# Fitting a nanobody to a DUF2237 protein

The surface this nanobody covers is mostly loops, bordered by charged helical residues and a little strand. It belongs to a DUF2237 domain-containing protein from Pseudomonadota.

Target sequence: MCYEKNALNVLETKLQPCSINPLTGFYRDGYCKTFNNDVGQHIICSEMNQAFLDFSKTRGNDLITAVPEYNFRGLTPGDRWCLCADRWIEAFNNNIAPTVVLESTNIKMLEKIDFNTLKKFGIEFQNLN

Starting nanobody: QVQLQESGGGLVQAGGSLRLSCAASGTDLESYAVGWYRQAPGKERELVAGIIGGDITNYADSVKSRFTISRDNAKNTVYLQMNSLKPEDTAVYYCAAQLDFGPSVAYWGQGTQVTVSS

Folding the sequences together gives this model.
């Protein structure tokens, strides 16, 4: 088997689905799973906002415009998506990173950013108020 | 139609260098994450280096500091500069293009052989 079985999230529990509508994930199964042929490492479940979508488009990653050939309808604020890890890091370095769903974010993301920093973007912790 | 064409492979002695090229037609590569992969006989294809967006790069541990991935937008080409080559780098090298919003690798090149002799 070439894909991740029994994948864990950054909380060290079973990886939860990120989104079925829109259908996301490198395998288009709703999960932020990866393996050796995913150059983008689509491992961080991010909740879109307009500021991030506009920023990402200016950086050459147009997530807004539909591409029907790839069954991609474009993203709008509130949609969840298994974002390319380095695109999230780019946004983080520019103070515009979107909210993260920690239960749906692959533990491999911790190879790129420490948990305490990532946790600050977790929807599970930001919405406690 | 999107097509990827690798070139620059060949036979080289250990310690030598090669520069691989991946030229694209039918699309602008800058909108893709581009990876160089290699496959040695009897082994699985492995990602060697990747370049994403505005020159975000990553490398397999086995090739860090020896290989450099780069992009020339004017030529619509991605390069892999391979220095300090070792016999274990012998493989067929493929480039592949992937969309940030697309599943799995969208396009593969046909591959170029790199052979490093002792």
């Amino acid at each position: 088997m070439c894909y991740e079985k029994n994948a864990l999230n950054v909380l060290e529990t079973k990886l939860q689905p990120c989104s079925i509508n829109p259908l996301t994930g490198f395998y288009r199964d709703g999960y932020c799973k990866t393996f050796n042929n995913d150059v983008g490492q689509h491992i961080i479940c991010s909740e879109m906002n307009q500021a991030f979508l506009d920023f990402s488009k200016t950086r050459g990653n147009d997530l807004i415009t539909a591409v029907p050939e790839y069954n991609f309808r474009g993203l709008t604020p509130g949609d969840r998506w298994c974002l390319c890890a380095d695109r999230w890091i780019e946004a983080f370095n520019n103070n515009i990173a979107p909210t993260v769903v920690l239960e749906s974010t692959n533990i491999k993301m911790l190879e790129k950013i420490d948990f305490n920093t990532l946790k600050k973007f977790g929807i599970e912790f930001q919405n406690l108020n | 139609q999107v097509q990827l064409q690798e070139s620059g492979g060949g036979l080289v002695q250990a310690g030598g260098s090669l520069r691989l090229s991946c030229a694209a037609s039918g699309t602008d590569l800058e909108s893709y994450a581009v990876g160089w992969y290699r496959q040695a006989p009897g082994k699985e294809r492995e990602l060697v280096a990747g370049i994403i967006g505005g020159d975000i790069t990553n490398y397999a541990d086995s090739v860090k500091s020896r290989f450099t991935i780069s992009r020339d937008n004017a030529k619509n080409t991605v390069y892999l500069q391979m220095n300090s080559l070792k016999p274990e780098d012998t493989a067929v090298y493929y480039c592949a293009a992937q969309l940030d919003f697309g599943p799995s690798v969208a396009y593969w090149g046909q591959g170029t052989q790199v052979t490093v002799s002792s």

All structures and outcomes here are computed, and no affinity is measured. Each mutant is built on, and compared with, the best design so far, called the incumbent. Mutations are always in the binder, and numbering runs sequentially along each chain rather than following an antibody scheme.

## 1. G35Q/F101W

Predicted binding after G35Q/F101W is greatly reduced. In CDR1, G35 grazes target V39. In CDR3, F101 nestles among target L63, V67, F72 and W81, its backbone hydrogen-bonding to target R28. The mutant has no reliable pose; either larger side chain could be crowding the interface.

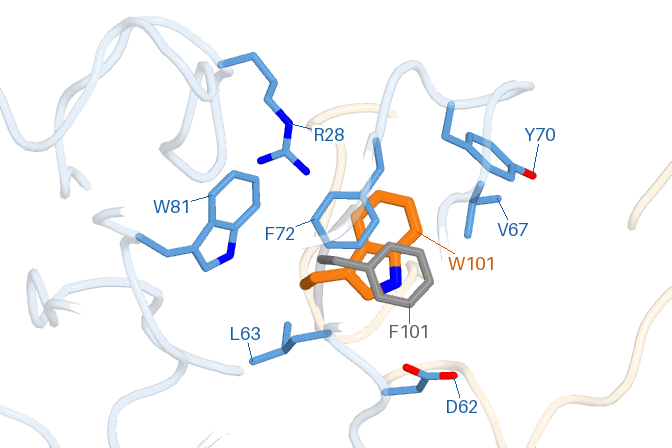
F101W near target R28, L63, V67, F72 and W81, with the old side chain gray, the new one orange and target residues blue. Each close-up shows one of several predicted models, with close polar atoms joined by dashes; some don't hold up in repeat predictions, and the text doesn't count them.

## 2. I52T/L99D

Carrying I52T/L99D, the binder is predicted to interact far more weakly than the incumbent. I52 in CDR2 rests on target C84, and L99 in CDR3 on target Y70. Both mutations shorten a side chain and make it polar, plausibly sacrificing packing, but no dependable pose emerges to confirm this.

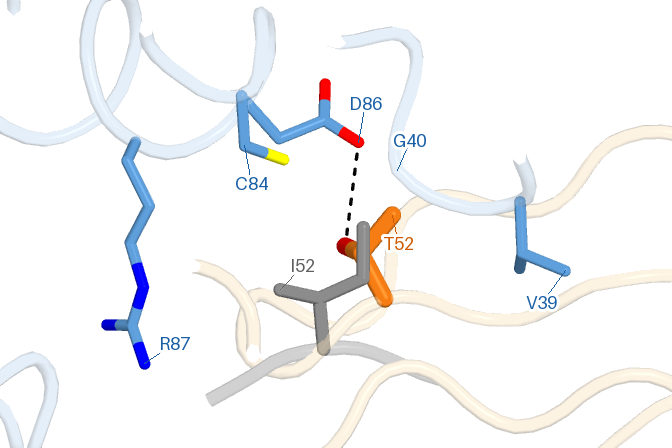
I52T near target C84, D86 and R87.

## 3. N58S/G102P

The N58S/G102P mutant underperforms the incumbent in modelled binding. N58 in CDR2 only brushes target V39 and D86, as G102 in CDR3 does target R28. Proline restricts the backbone and removes its amide hydrogen, but the mutant's placement is uncertain and neither mutation can be singled out.

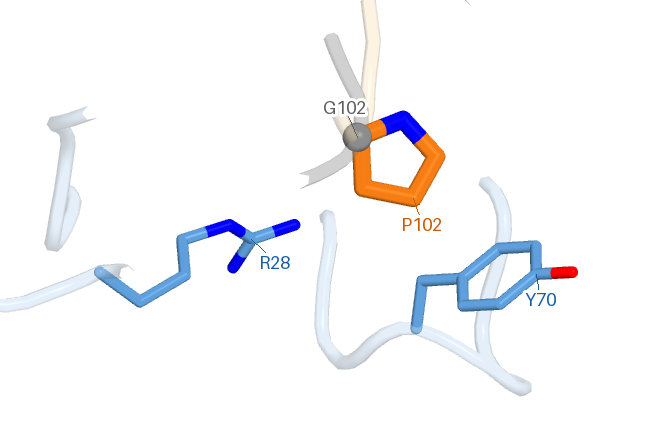
G102P near target R28 and Y70.

## 4. I56R/Q98L

According to the model, I56R/Q98L likely diminishes binding sharply. I56 in CDR2 lies against target D86, while Q98 in CDR3 hydrogen-bonds to the backbone of target G40. Arginine might suit an acidic neighbor, but leucine's side chain cannot make that hydrogen bond. No convincing pose results.

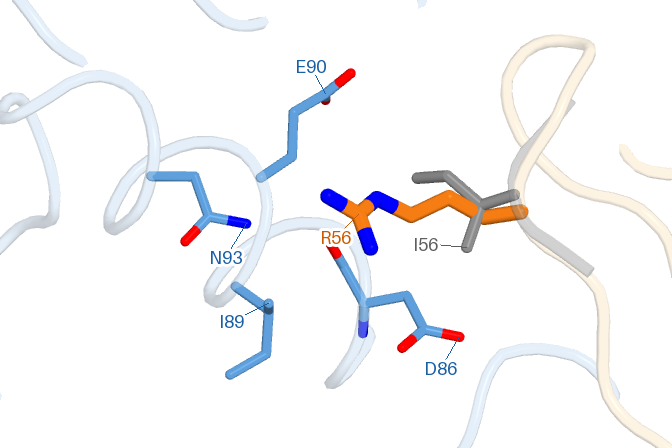
I56R near target D86, I89 and E90.

## 5. I56Q/F101Y

Compared with the incumbent, I56Q/F101Y produces about equal predicted binding. Q56 still rests on target D86. Y101 keeps its contacts with target R28, V67 and F72 but loses L63 and W81. Binder D100 gives up its salt bridge to target R87 while gaining packing on L63 and L83, and binder S31 bonds to target G60's backbone. Gains and losses may cancel, and the starting design stays.

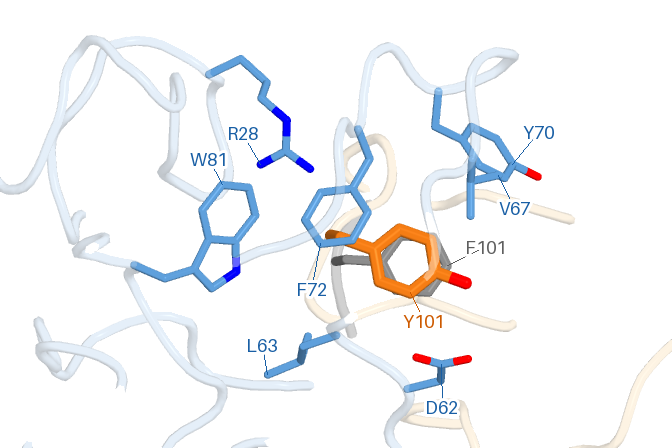
F101Y near target L63, V67, F72 and W81.

## 6. G50V/L99R

Binding after G50V/L99R is predicted to improve. V50 in CDR2 just grazes target V39, as glycine did, and R99 retains leucine's packing on target Y70, which arginine's long hydrocarbon stem can supply.

Nearby, binder Q98 gains a hydrogen bond to target V39's backbone, binder I52 meets target R87, and binder Y37 switches its hydrogen bond from target N37 to N36. Binder L47 and F101 lose contact with target V39 and L63, respectively. The benefit may lie in this resettling, and both mutations carry forward.

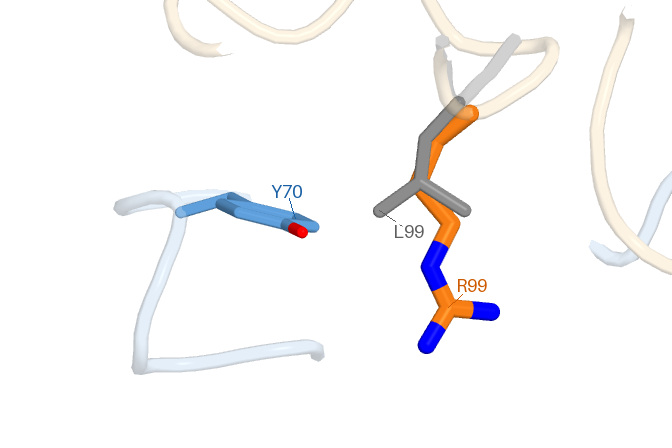
L99R beside target Y70.

## 7. G35S/D55L

With G35S/D55L, the computed interaction is much weaker than the incumbent's, and its pose is unresolved. D55 in CDR2 forms a salt bridge with target R59, though it also sits near the like-charged target E90. Leucine removes both attraction and repulsion. The lost bridge may matter, or serine may crowd target V39.

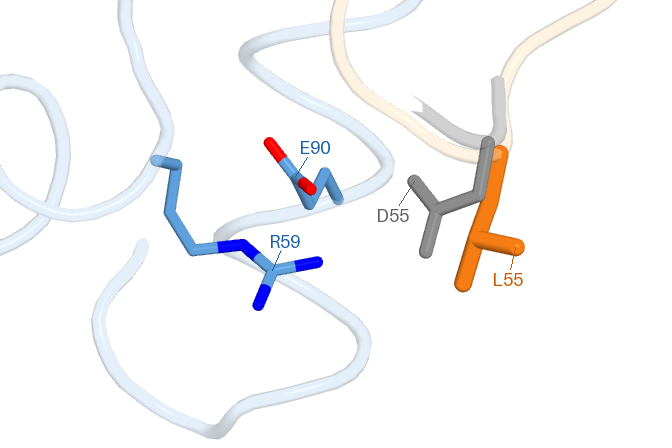
D55L near target R59 and E90.

## 8. N58Y

The N58Y mutant falls far short of the incumbent in predicted binding. In the incumbent, N58 hydrogen-bonds to target D86, whereas the tyrosine variant finds no reliable pose. A rigid, bulky ring probably fits this polar site poorly.

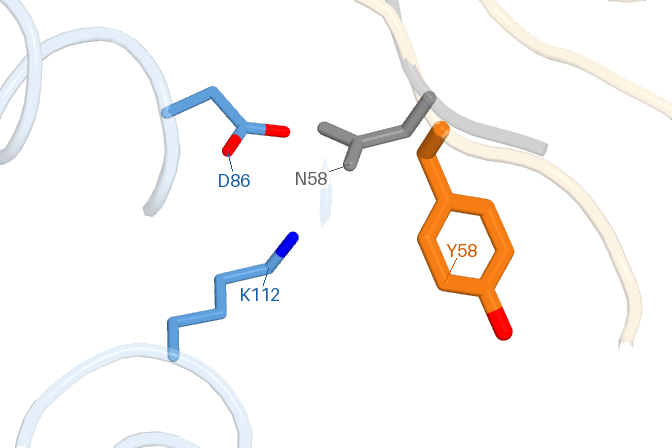
N58Y near target D86 and K112.

## 9. Q98N/G102W

The model suggests that Q98N/G102W diminishes binding. N98 still touches target V39 but loses glutamine's hydrogen bonds to the backbone of V39 and G40, presumably because it is shorter. W102 packs against target Y70 but lacks glycine's backbone bonds to target R28 and H42. Binder R99 also leaves Y70. The new packing apparently cannot repay these losses.

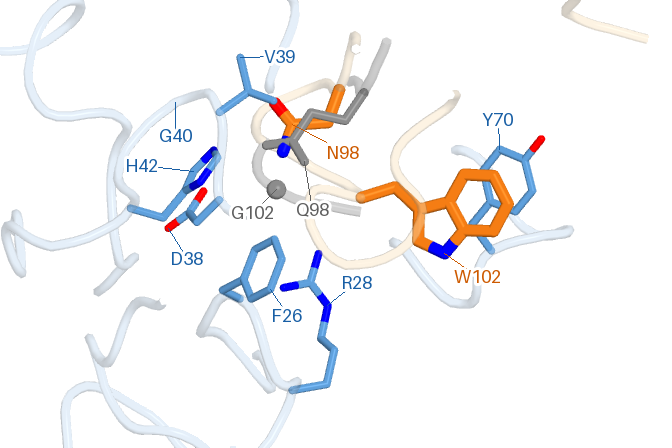
Q98N/G102W near target R28, V39, G40, H42 and Y70.

## 10. I56T/V105P

Relative to the incumbent, I56T/V105P gives far looser predicted binding, with no trustworthy pose. I56 lies across target D86 and E90, which the smaller threonine may cover less well. V105 has no lasting target contact, but proline there could reshape CDR3.

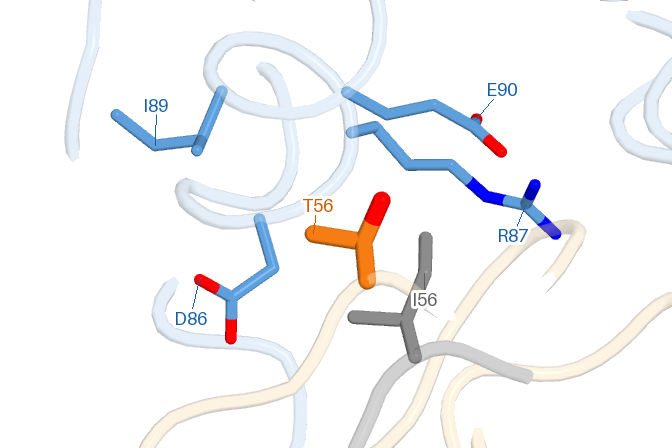
I56T near target D86, R87 and E90.

## 11. G53L

Predicted binding after G53L drops steeply. G53 in CDR2 makes only glancing contact with target R87, and the mutant cannot be placed with confidence. Leucine may lack room, or the loop may need a backbone shape that glycine allows.

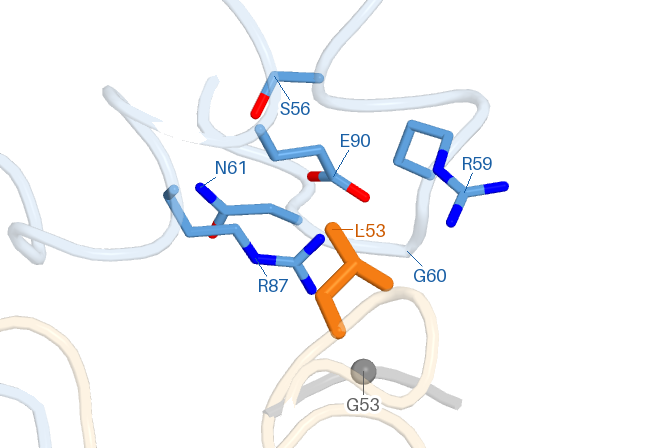
G53L, laid onto the earlier design's pose, near target R59, N61 and R87.

## 12. A106L

Carrying A106L, the binder forms a stronger predicted interaction than the incumbent. A106 in CDR3 makes no consistent target contact, while leucine reaches target F26 and N37. The longer nonpolar side chain likely buries additional surface, and this mutant becomes the incumbent.

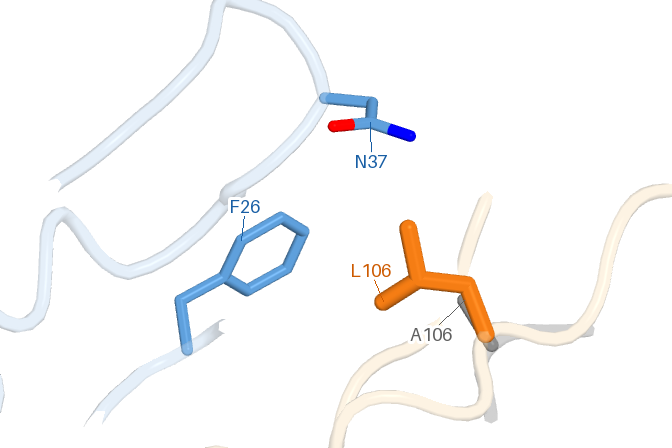
A106L beside target F26 and N37.

## 13. N58Y/S104P

The N58Y/S104P mutant trails the incumbent badly in modelled binding and has no dependable pose. N58 hydrogen-bonds to target D86, and S104 in CDR3 skims target F26. Since N58Y alone already causes a large predicted loss, this says little about proline.

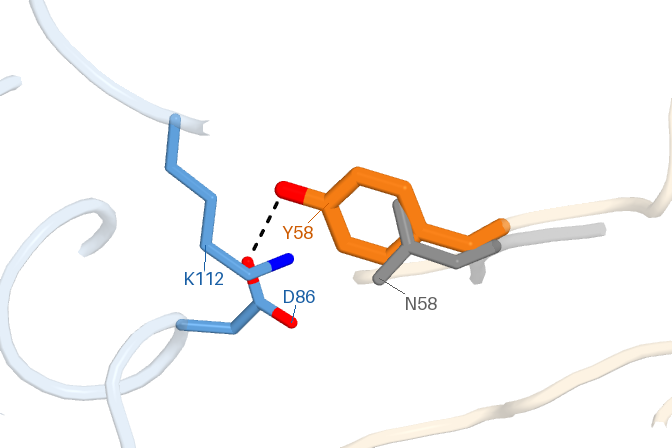
N58Y near target D86 and K112.

## 14. N58R/D100Q

By the model's account, N58R/D100Q likely enhances binding. Where N58 hydrogen-bonds to target D86, R58 forms a salt bridge and also bonds to target Q41 and the backbone of V39, despite the nearby positive charge of target K112.

In CDR3, Q100 replaces aspartate's salt bridge to target R87 with a hydrogen bond, keeps the contacts with target H42 and N61, and adds a bond to target G60's backbone. Both longer side chains reach more partners, which may explain the gain. They carry forward together, with the credit undivided.

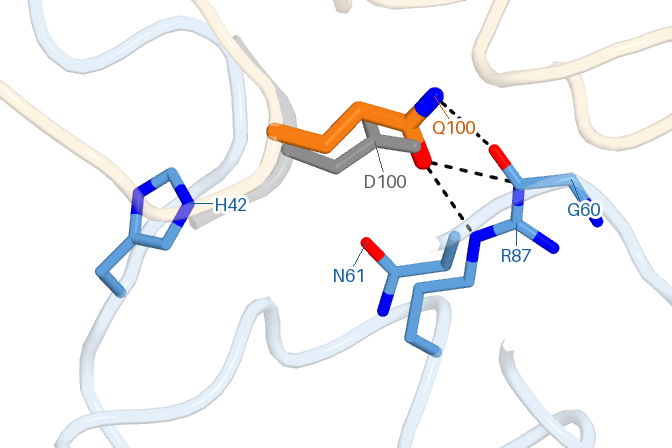
D100Q near target H42, G60, N61 and R87.

## 15. F101Y

Against the incumbent, F101Y produces much looser predicted binding. Y101 stays on target V67 and F72 but loses phenylalanine's packing on target Y70 and its backbone bonds to target R28 and W81. Neighboring binder Q100 loses its bonds to target H42 and G60.

The added hydroxyl may shift the loop. The same mutation is tolerated alongside I56Q in mutant 5, so its cost appears to depend on the surrounding residues.

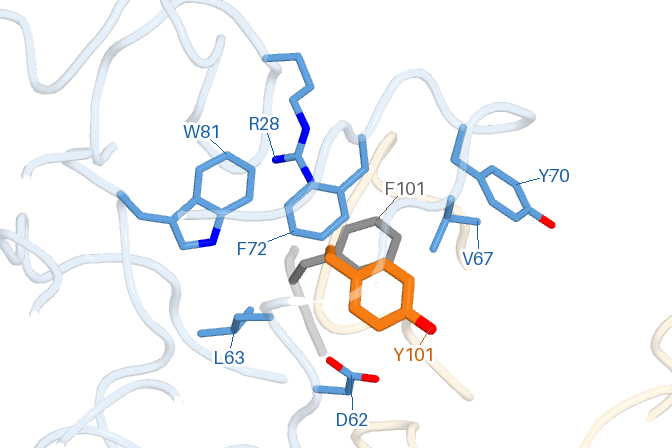
F101Y near target R28, V67, Y70, F72 and W81.

## 16. F101R

Binding after F101R is predicted to fall sharply. R101 touches target V67 and F72 and bonds to target D62's backbone, but the contacts with target R28, Y70 and W81 vanish. Binder Q100 again loses its bonds to target H42 and G60. A flexible, charged side chain seems a poor substitute for a ring in this largely nonpolar pocket.

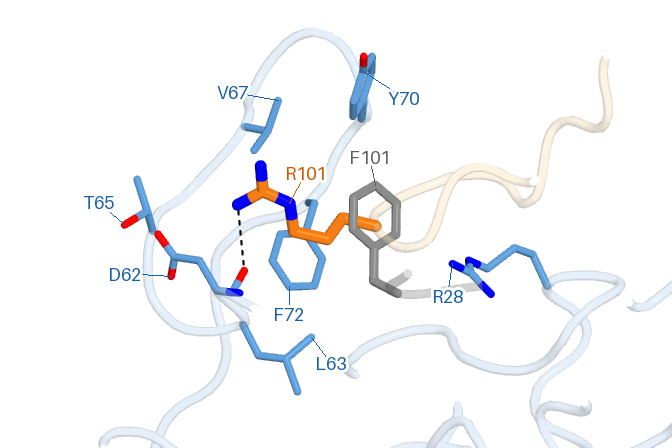
F101R near target D62, V67, Y70 and F72.

## 17. V34F

With V34F, the predicted interaction roughly matches the incumbent's. This CDR1 position only grazes target V39 with either side chain, so the ring adds no evident packing. Binder A33 and R99 lose contact with target V39 and V67, at little apparent cost. The incumbent stays.

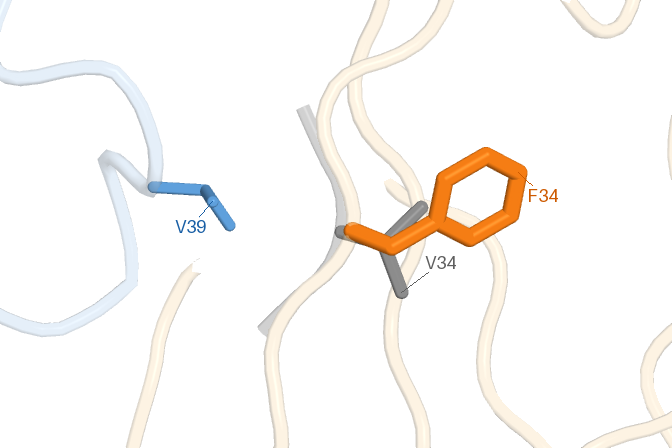
V34F beside target V39.

## What the target wants

The best design is mutant 14, which accumulates G50V/N58R/L99R/D100Q/A106L. It has a confidently modelled interface and is predicted to bind far better than the starting nanobody.

Final sequence: QVQLQESGGGLVQAGGSLRLSCAASGTDLESYAVGWYRQAPGKERELVAVIIGGDITRYADSVKSRFTISRDNAKNTVYLQMNSLKPEDTAVYYCAAQRQFGPSVLYWGQGTQVTVSS

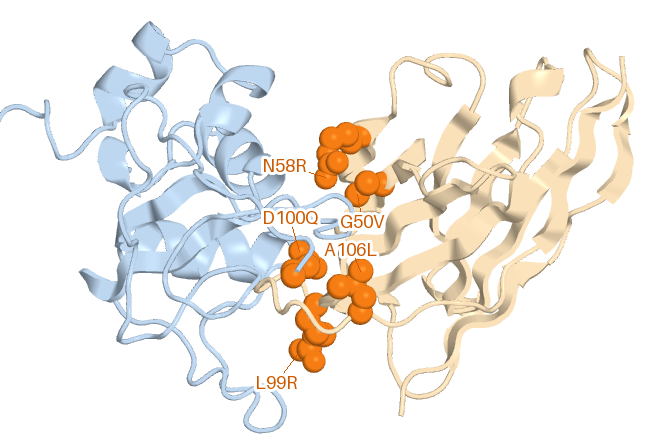
The final complex, with the target pale blue, the binder pale orange and side chains that differ from the start as orange spheres.

The predictions favor a CDR3 that combines nonpolar packing with hydrogen bonds to the target's loops. Phenylalanine at binder position 101 suits target V67, Y70 and F72, and glycine at 102 accompanies backbone bonds to target R28 and H42. Glutamines at 98 and 100 reach the target's backbone, a long side chain at 99 lies on target Y70, and leucine at 106 extends to target N37.

In CDR2, the favored design pairs binder R58 with target D86 and binder D55 with target R59, while isoleucines at 52 and 56 pack against the helical patch around target D86. Binder A33, Y37 and V50 surround target V39.

The clearest changes to avoid are leucine at binder position 53, tyrosine at 58 and, in the final setting, tyrosine or arginine at 101. The predictions also disfavor the mutants that enlarge G35 or put proline into CDR3, though each carries a second mutation that could be responsible.